Student: A phenylalanine on a helix of the glycogen synthesis protein GlgS sits in the middle of the site this nanobody faces.

The target reads: MQLVGDRSFVSSRDLDFLAFSFARMRSLGRYLCTDAITGNMDEDCRARFLRHYANCYEQLQENTKKM

The starting nanobody, numbered sequentially like the target, reads: QVQLVESGGGLVQAGGSLRLSCAASGRTDDVIIMGWFRQAPGKEREIVGAILPDVPDAYYADSVRGRVTISRDYAQNTVYLQMNSLKPEDTAVYYCAAIEVGGVRGLGSASSYAYWGQGTQVTVSS

A model of the two together, with the target as the first chain:
């Protein structure tokens, strides 16, 4: 069995759930600094999280502007 | 420090249901994620699911999705794992775990969780 590096143990569903969850918390007034959220993520994970987090937050803001 | 205590484990027939509880105490203000893990004999510890505040759904591992529900009682600082349609392969020690703000590496990464309970045994027989 070949040892696989640790960068593959975080699934895209895992990261998507985290990004949406923290974006929703922010949209409801529970802001946490992204450095505090991502401080222990490896760089690839952090970069993916931050991109998805920003997209999720923007979409949640667009939804509250609707109607 | 945060202390986590699981309860509700036991012996149950296949197809049955069981509800686990995890009571959190201590300095819980900085806990942002509560998760459930399990470890079957000879296997590695794996995530079952996790919950965050103000999120409409909990996260669930594919192996249990549709069969488990995680809920939280904020007044009691308790997280529940409701398991339905239990199978013999669900036999494991179930652990409650918690991530502090700043500790997140991934929901399925055990190294993200700073606090762990002692575990509660669930045994599913046919």

How do they meet?

Tutor: That phenylalanine, the target's F17, touches binder L52, V55 and Y59 in CDR2 and L107 in CDR3. Binder D62 forms a salt bridge with target R13. Every structure and outcome here is a computer prediction, not a measurement.

Student: Will the target be bound less tightly after G102N and V104F in the binder's CDR3?

Tutor: No, more tightly, the prediction says. V104 touched only target L18, while F104 reaches V10, L18, I37 and M41, plausibly filling a hydrophobic patch. N102 keeps the backbone hydrogen bonds to target A36 and N40. The pose also shifts, giving binder D57 a salt bridge to target R24, so credit is hard to assign. Both mutations stay.

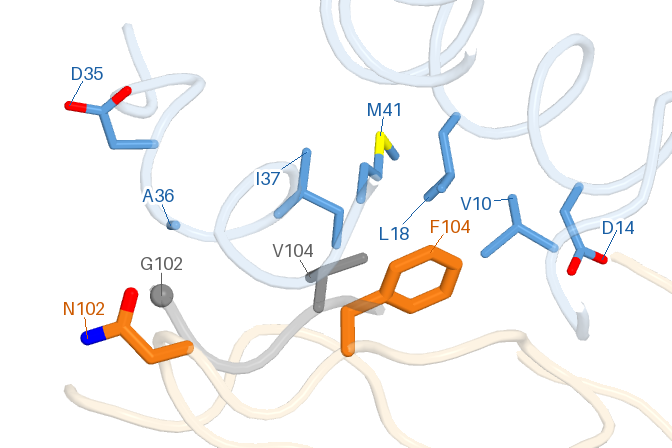
V104F and G102N near target V10, L18, I37 and M41, with old side chains gray, new ones orange and target residues blue. These views use one predicted model apiece and draw its polar contacts as dashes; a bond that most other predictions lack is treated as absent in the text.

Student: Suppose I say L52F with R105K would impair recognition. True?

Tutor: True, predicted recognition suffers. L52 lies against target F17, L18 and F22, where a rigid ring may fit poorly, and R105 rests on target N40. The mutant has no reliable pose, so its contacts are unknown.

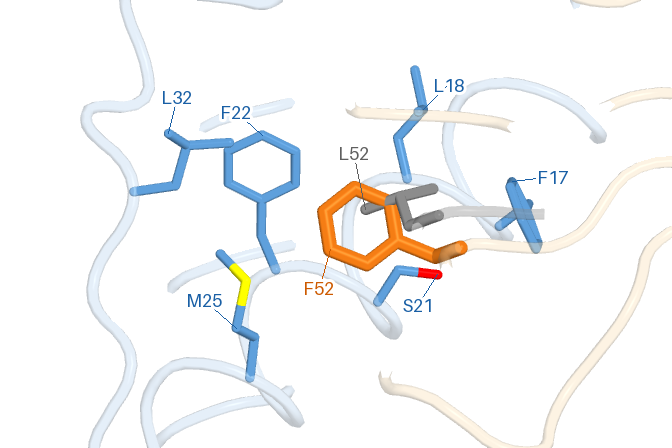
L52F beside target F17, L18 and F22.

Student: Are P56D, G106S and S109T favourable or unfavourable together?

Tutor: Unfavourable for predicted binding, with no dependable pose. P56 grazes target R24, G106 skims F9, V10 and D14, and S109 leans on F9. Replacing proline and glycine may disturb the loops' shapes.

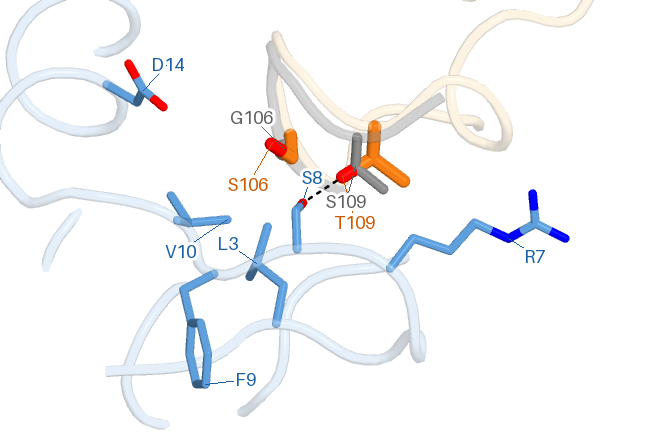
G106S and S109T near target F9, V10 and D14.

Student: Do A58L and G103H help or hurt?

Tutor: They hurt modelled binding. A58 only brushes target F17, and G103 target N40. Larger side chains may lack room, though the placement is too uncertain to tell.

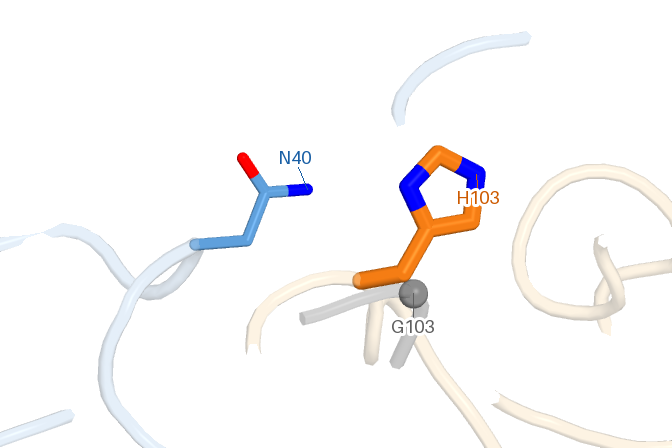
G103H beside target N40.

Student: Can I32Y with D57Y be regarded as beneficial?

Tutor: No, it is predicted to be detrimental. I32, in CDR1, touches target A36, and tyrosine at 57 cannot keep the salt bridge to target R24. No convincing pose shows the rings gaining anything in return.

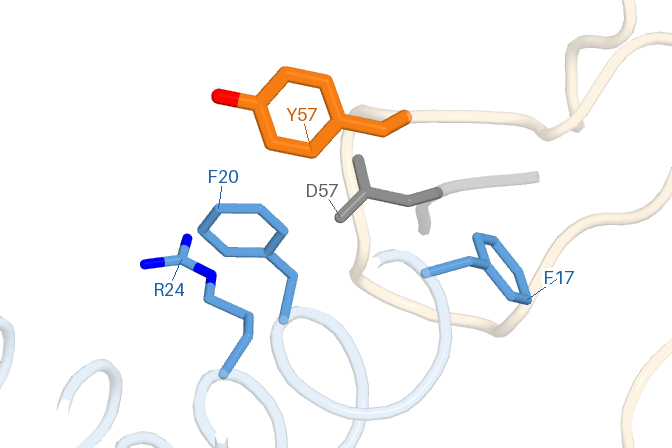
D57Y near target F17, F20 and R24.

Student: Will binding be looser after G103D and G106H?

Tutor: Yes, it is expected to be far looser, and the pose is unresolved. These glycines hardly contact the target, but their flexibility may let CDR3 position F104.

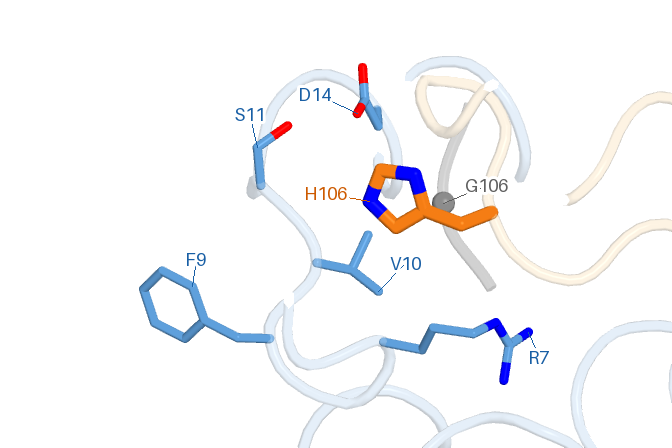
G106H near target F9, V10 and D14.

Student: N102Y with G103Y would impair recognition. True?

Tutor: True, according to the prediction. N102 bonds to target A36 and N40 through its backbone, and two bulky rings could displace that stretch. No trustworthy pose confirms this.

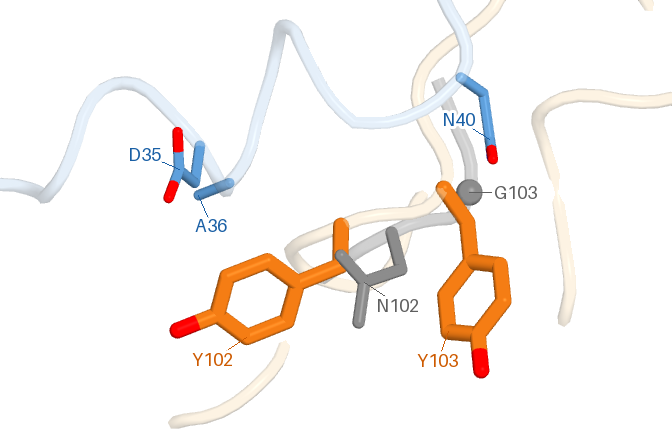
N102Y and G103Y near target A36 and N40.

Student: How would you class L52E, D57G and L107N?

Tutor: Strongly unfavourable for computed binding, with no settled pose. Both leucines cover target F17, so polar replacements probably suit that surface badly. Glycine also gives up the bridge to target R24.

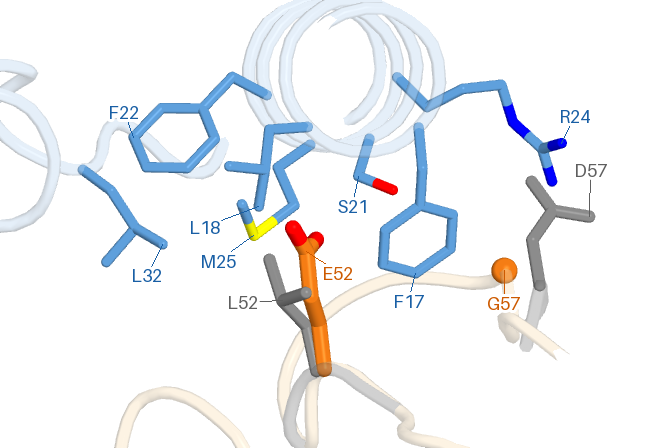
L52E and D57G, laid onto the earlier design's pose, near target F17, F22 and R24.

Student: Do I32N, G103D and F104Y help or hurt?

Tutor: They hurt, in the model, and leave the pose uncertain. I32 touches target A36, G103 skirts N40, and F104 occupies the hydrophobic patch. Adding a hydroxyl there may be costly, but any of the three could be responsible.

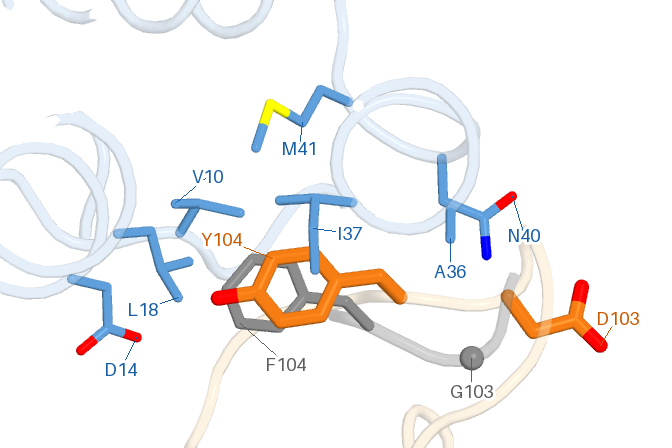
F104Y and G103D near target L18, I37, N40 and M41.

Student: Can I33L, L52M and D57N be considered beneficial?

Tutor: Yes, they are predicted to be beneficial. N57 trades the bridge to target R24 for a hydrogen bond to S21 and contact with F20. Flexible M52 keeps target F17 and F22 and exchanges L18 for S21, while L33 remains peripheral. A neutral amide may suit this aromatic surface better than a charge. All three join the best design so far.

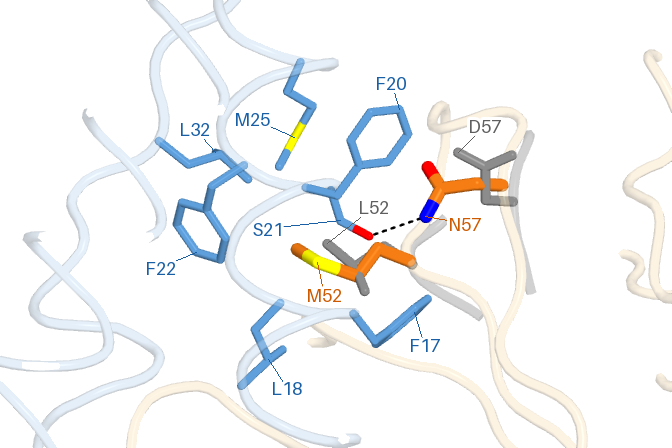
L52M and D57N among target F17, F20, S21 and F22.

Student: Will the target be held less tightly after Y59A, G106S and L107M?

Tutor: Yes, much less tightly by prediction, with no credible pose. Y59 covers target R13 and F17, which alanine is probably too short to do. L107 lies against target D14 and F17, and its backbone bond to D14 might shift when neighbouring G106 changes.

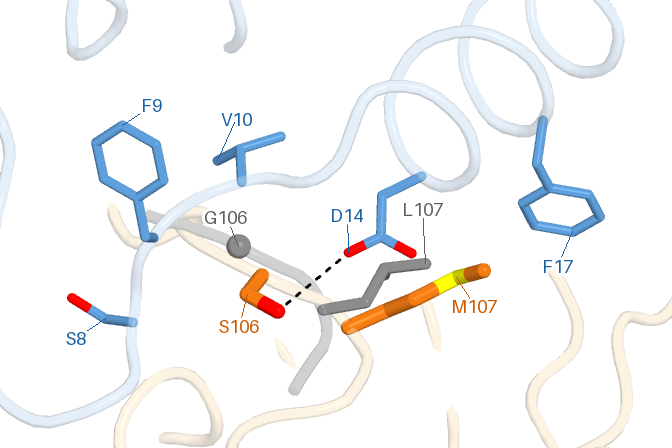
L107M and G106S near target V10, D14 and F17.

Student: M52V, A58I and R105S would impair recognition. True?

Tutor: True, predicted recognition falls sharply. V52 keeps methionine's partners and I58 still just grazes target F17, but S105 only brushes N40, where arginine packed. Binder N57 loses its hydrogen bond to target S21, and binder Y60 its backbone bond to R13. Those losses may matter most.

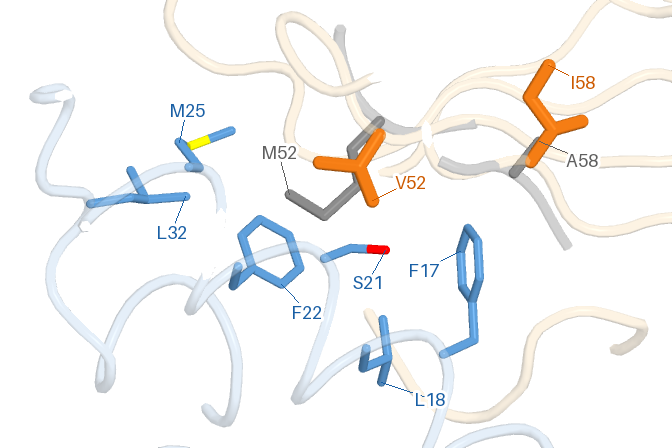
M52V and A58I near target F17, S21 and F22.

Student: Are D29S, D54L and R105F favourable or unfavourable?

Tutor: Highly unfavourable in the prediction, without a reliable pose. D29 has no steady target contact, but D54 pairs with target R30, a salt bridge leucine cannot make. Phenylalanine may also suit target N40 less well than polar R105 does.

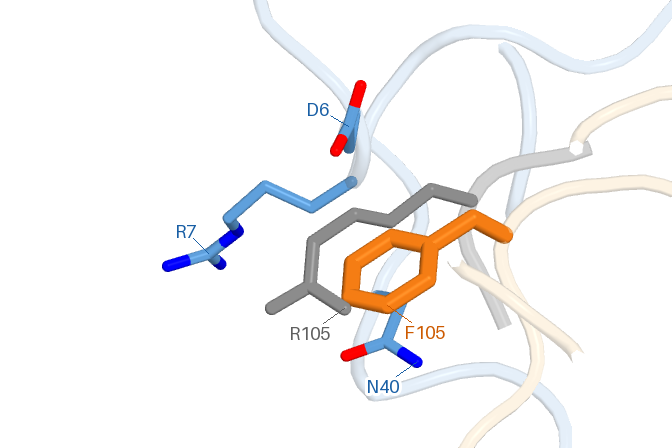
R105F near target D6, R7 and N40.

Student: Do L33I, A58T and V101P help or hurt?

Tutor: They help modelled binding greatly. P101 adds target I37 to valine's contact with A36, and may stiffen CDR3. The restored I33 now packs against target F17, which T58, like alanine, hardly touches. Binder N57 gains packing and a hydrogen bond to F17's backbone, although binder N102 loses its bond to A36. No single mutation can claim the gain, and all three are kept.

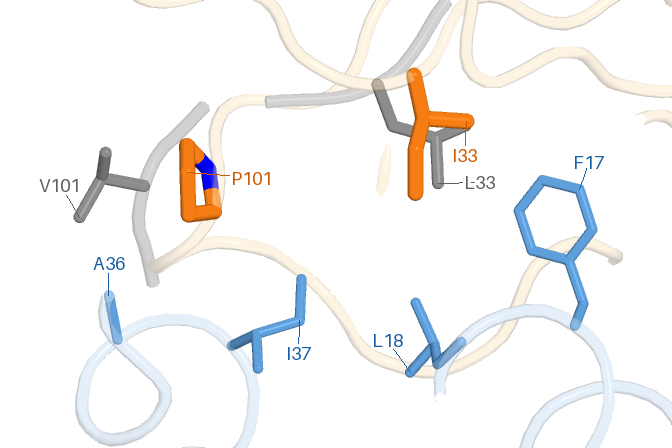
V101P and L33I near target F17, L18, A36 and I37.

Student: Can T58I, F104L and R105N be regarded as beneficial?

Tutor: No, they are expected to be very detrimental, and no firm pose emerges. T58 is marginal to the interface, but leucine may underfill F104's hydrophobic patch, and asparagine lacks R105's reach along target N40.

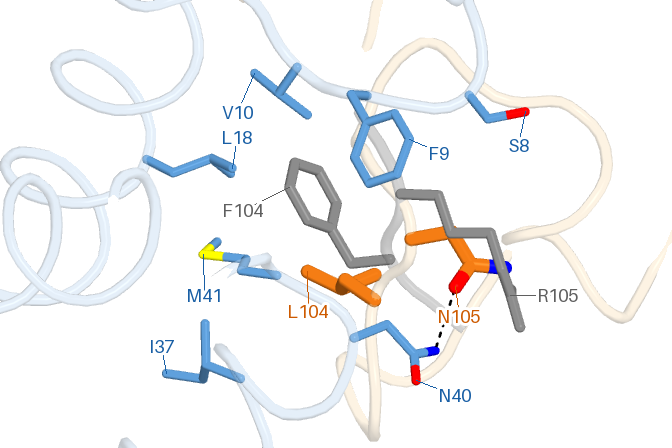
F104L and R105N near target V10, L18, I37, N40 and M41.

Student: Will binding be weaker after I51M, N57Q and Y59D?

Tutor: Yes, far weaker, as computed. Position 51 barely meets target F17 either way. The longer Q57 still touches target F17 and F20 but loses both of asparagine's hydrogen bonds. D59 gains a salt bridge to target R13, yet sits near the like charge of D14, which may offset it. Binder R105 also loses target N40.

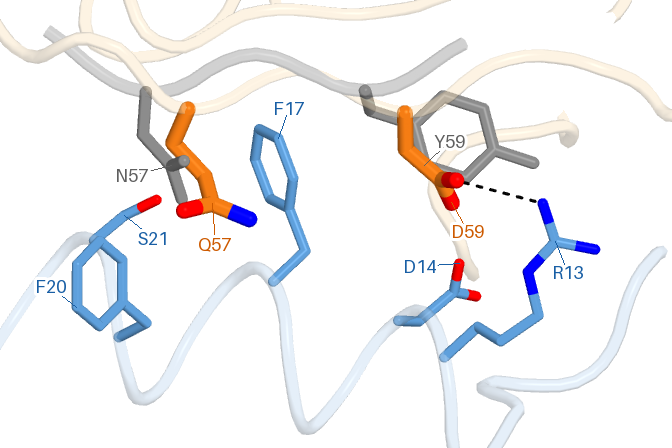
N57Q and Y59D near target R13, D14, F17, F20 and S21.

Student: Which design is best overall?

Tutor: The one carrying L52M, D57N, A58T, V101P, G102N and V104F. It is predicted to bind far better than the start, with moderate confidence in its interface.

Its sequence is: QVQLVESGGGLVQAGGSLRLSCAASGRTDDVIIMGWFRQAPGKEREIVGAIMPDVPNTYYADSVRGRVTISRDYAQNTVYLQMNSLKPEDTAVYYCAAIEPNGFRGLGSASSYAYWGQGTQVTVSS

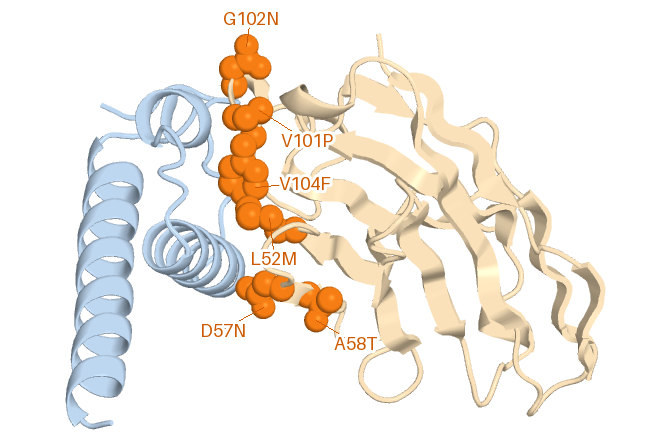
The whole final complex, with the target pale blue, the binder pale orange and side chains that differ from the start as orange spheres.

Student: What does this target want from a binder?

Tutor: The predictions favor surrounding target F17 with hydrophobic side chains: binder I33, M52, Y59 and L107. They favor phenylalanine at 104 against target V10, L18, I37 and M41, and proline at 101 against A36 and I37. A short amide at 57 bonds to target S21 and the F17 backbone, while binder D54 and D62 pair with target R30 and R13.

They disfavor replacing binder G103, G106 or R105, putting a charge at 52 or 59, and placing leucine or isoleucine at 58. Since every mutant combines mutations, each preference remains an inference.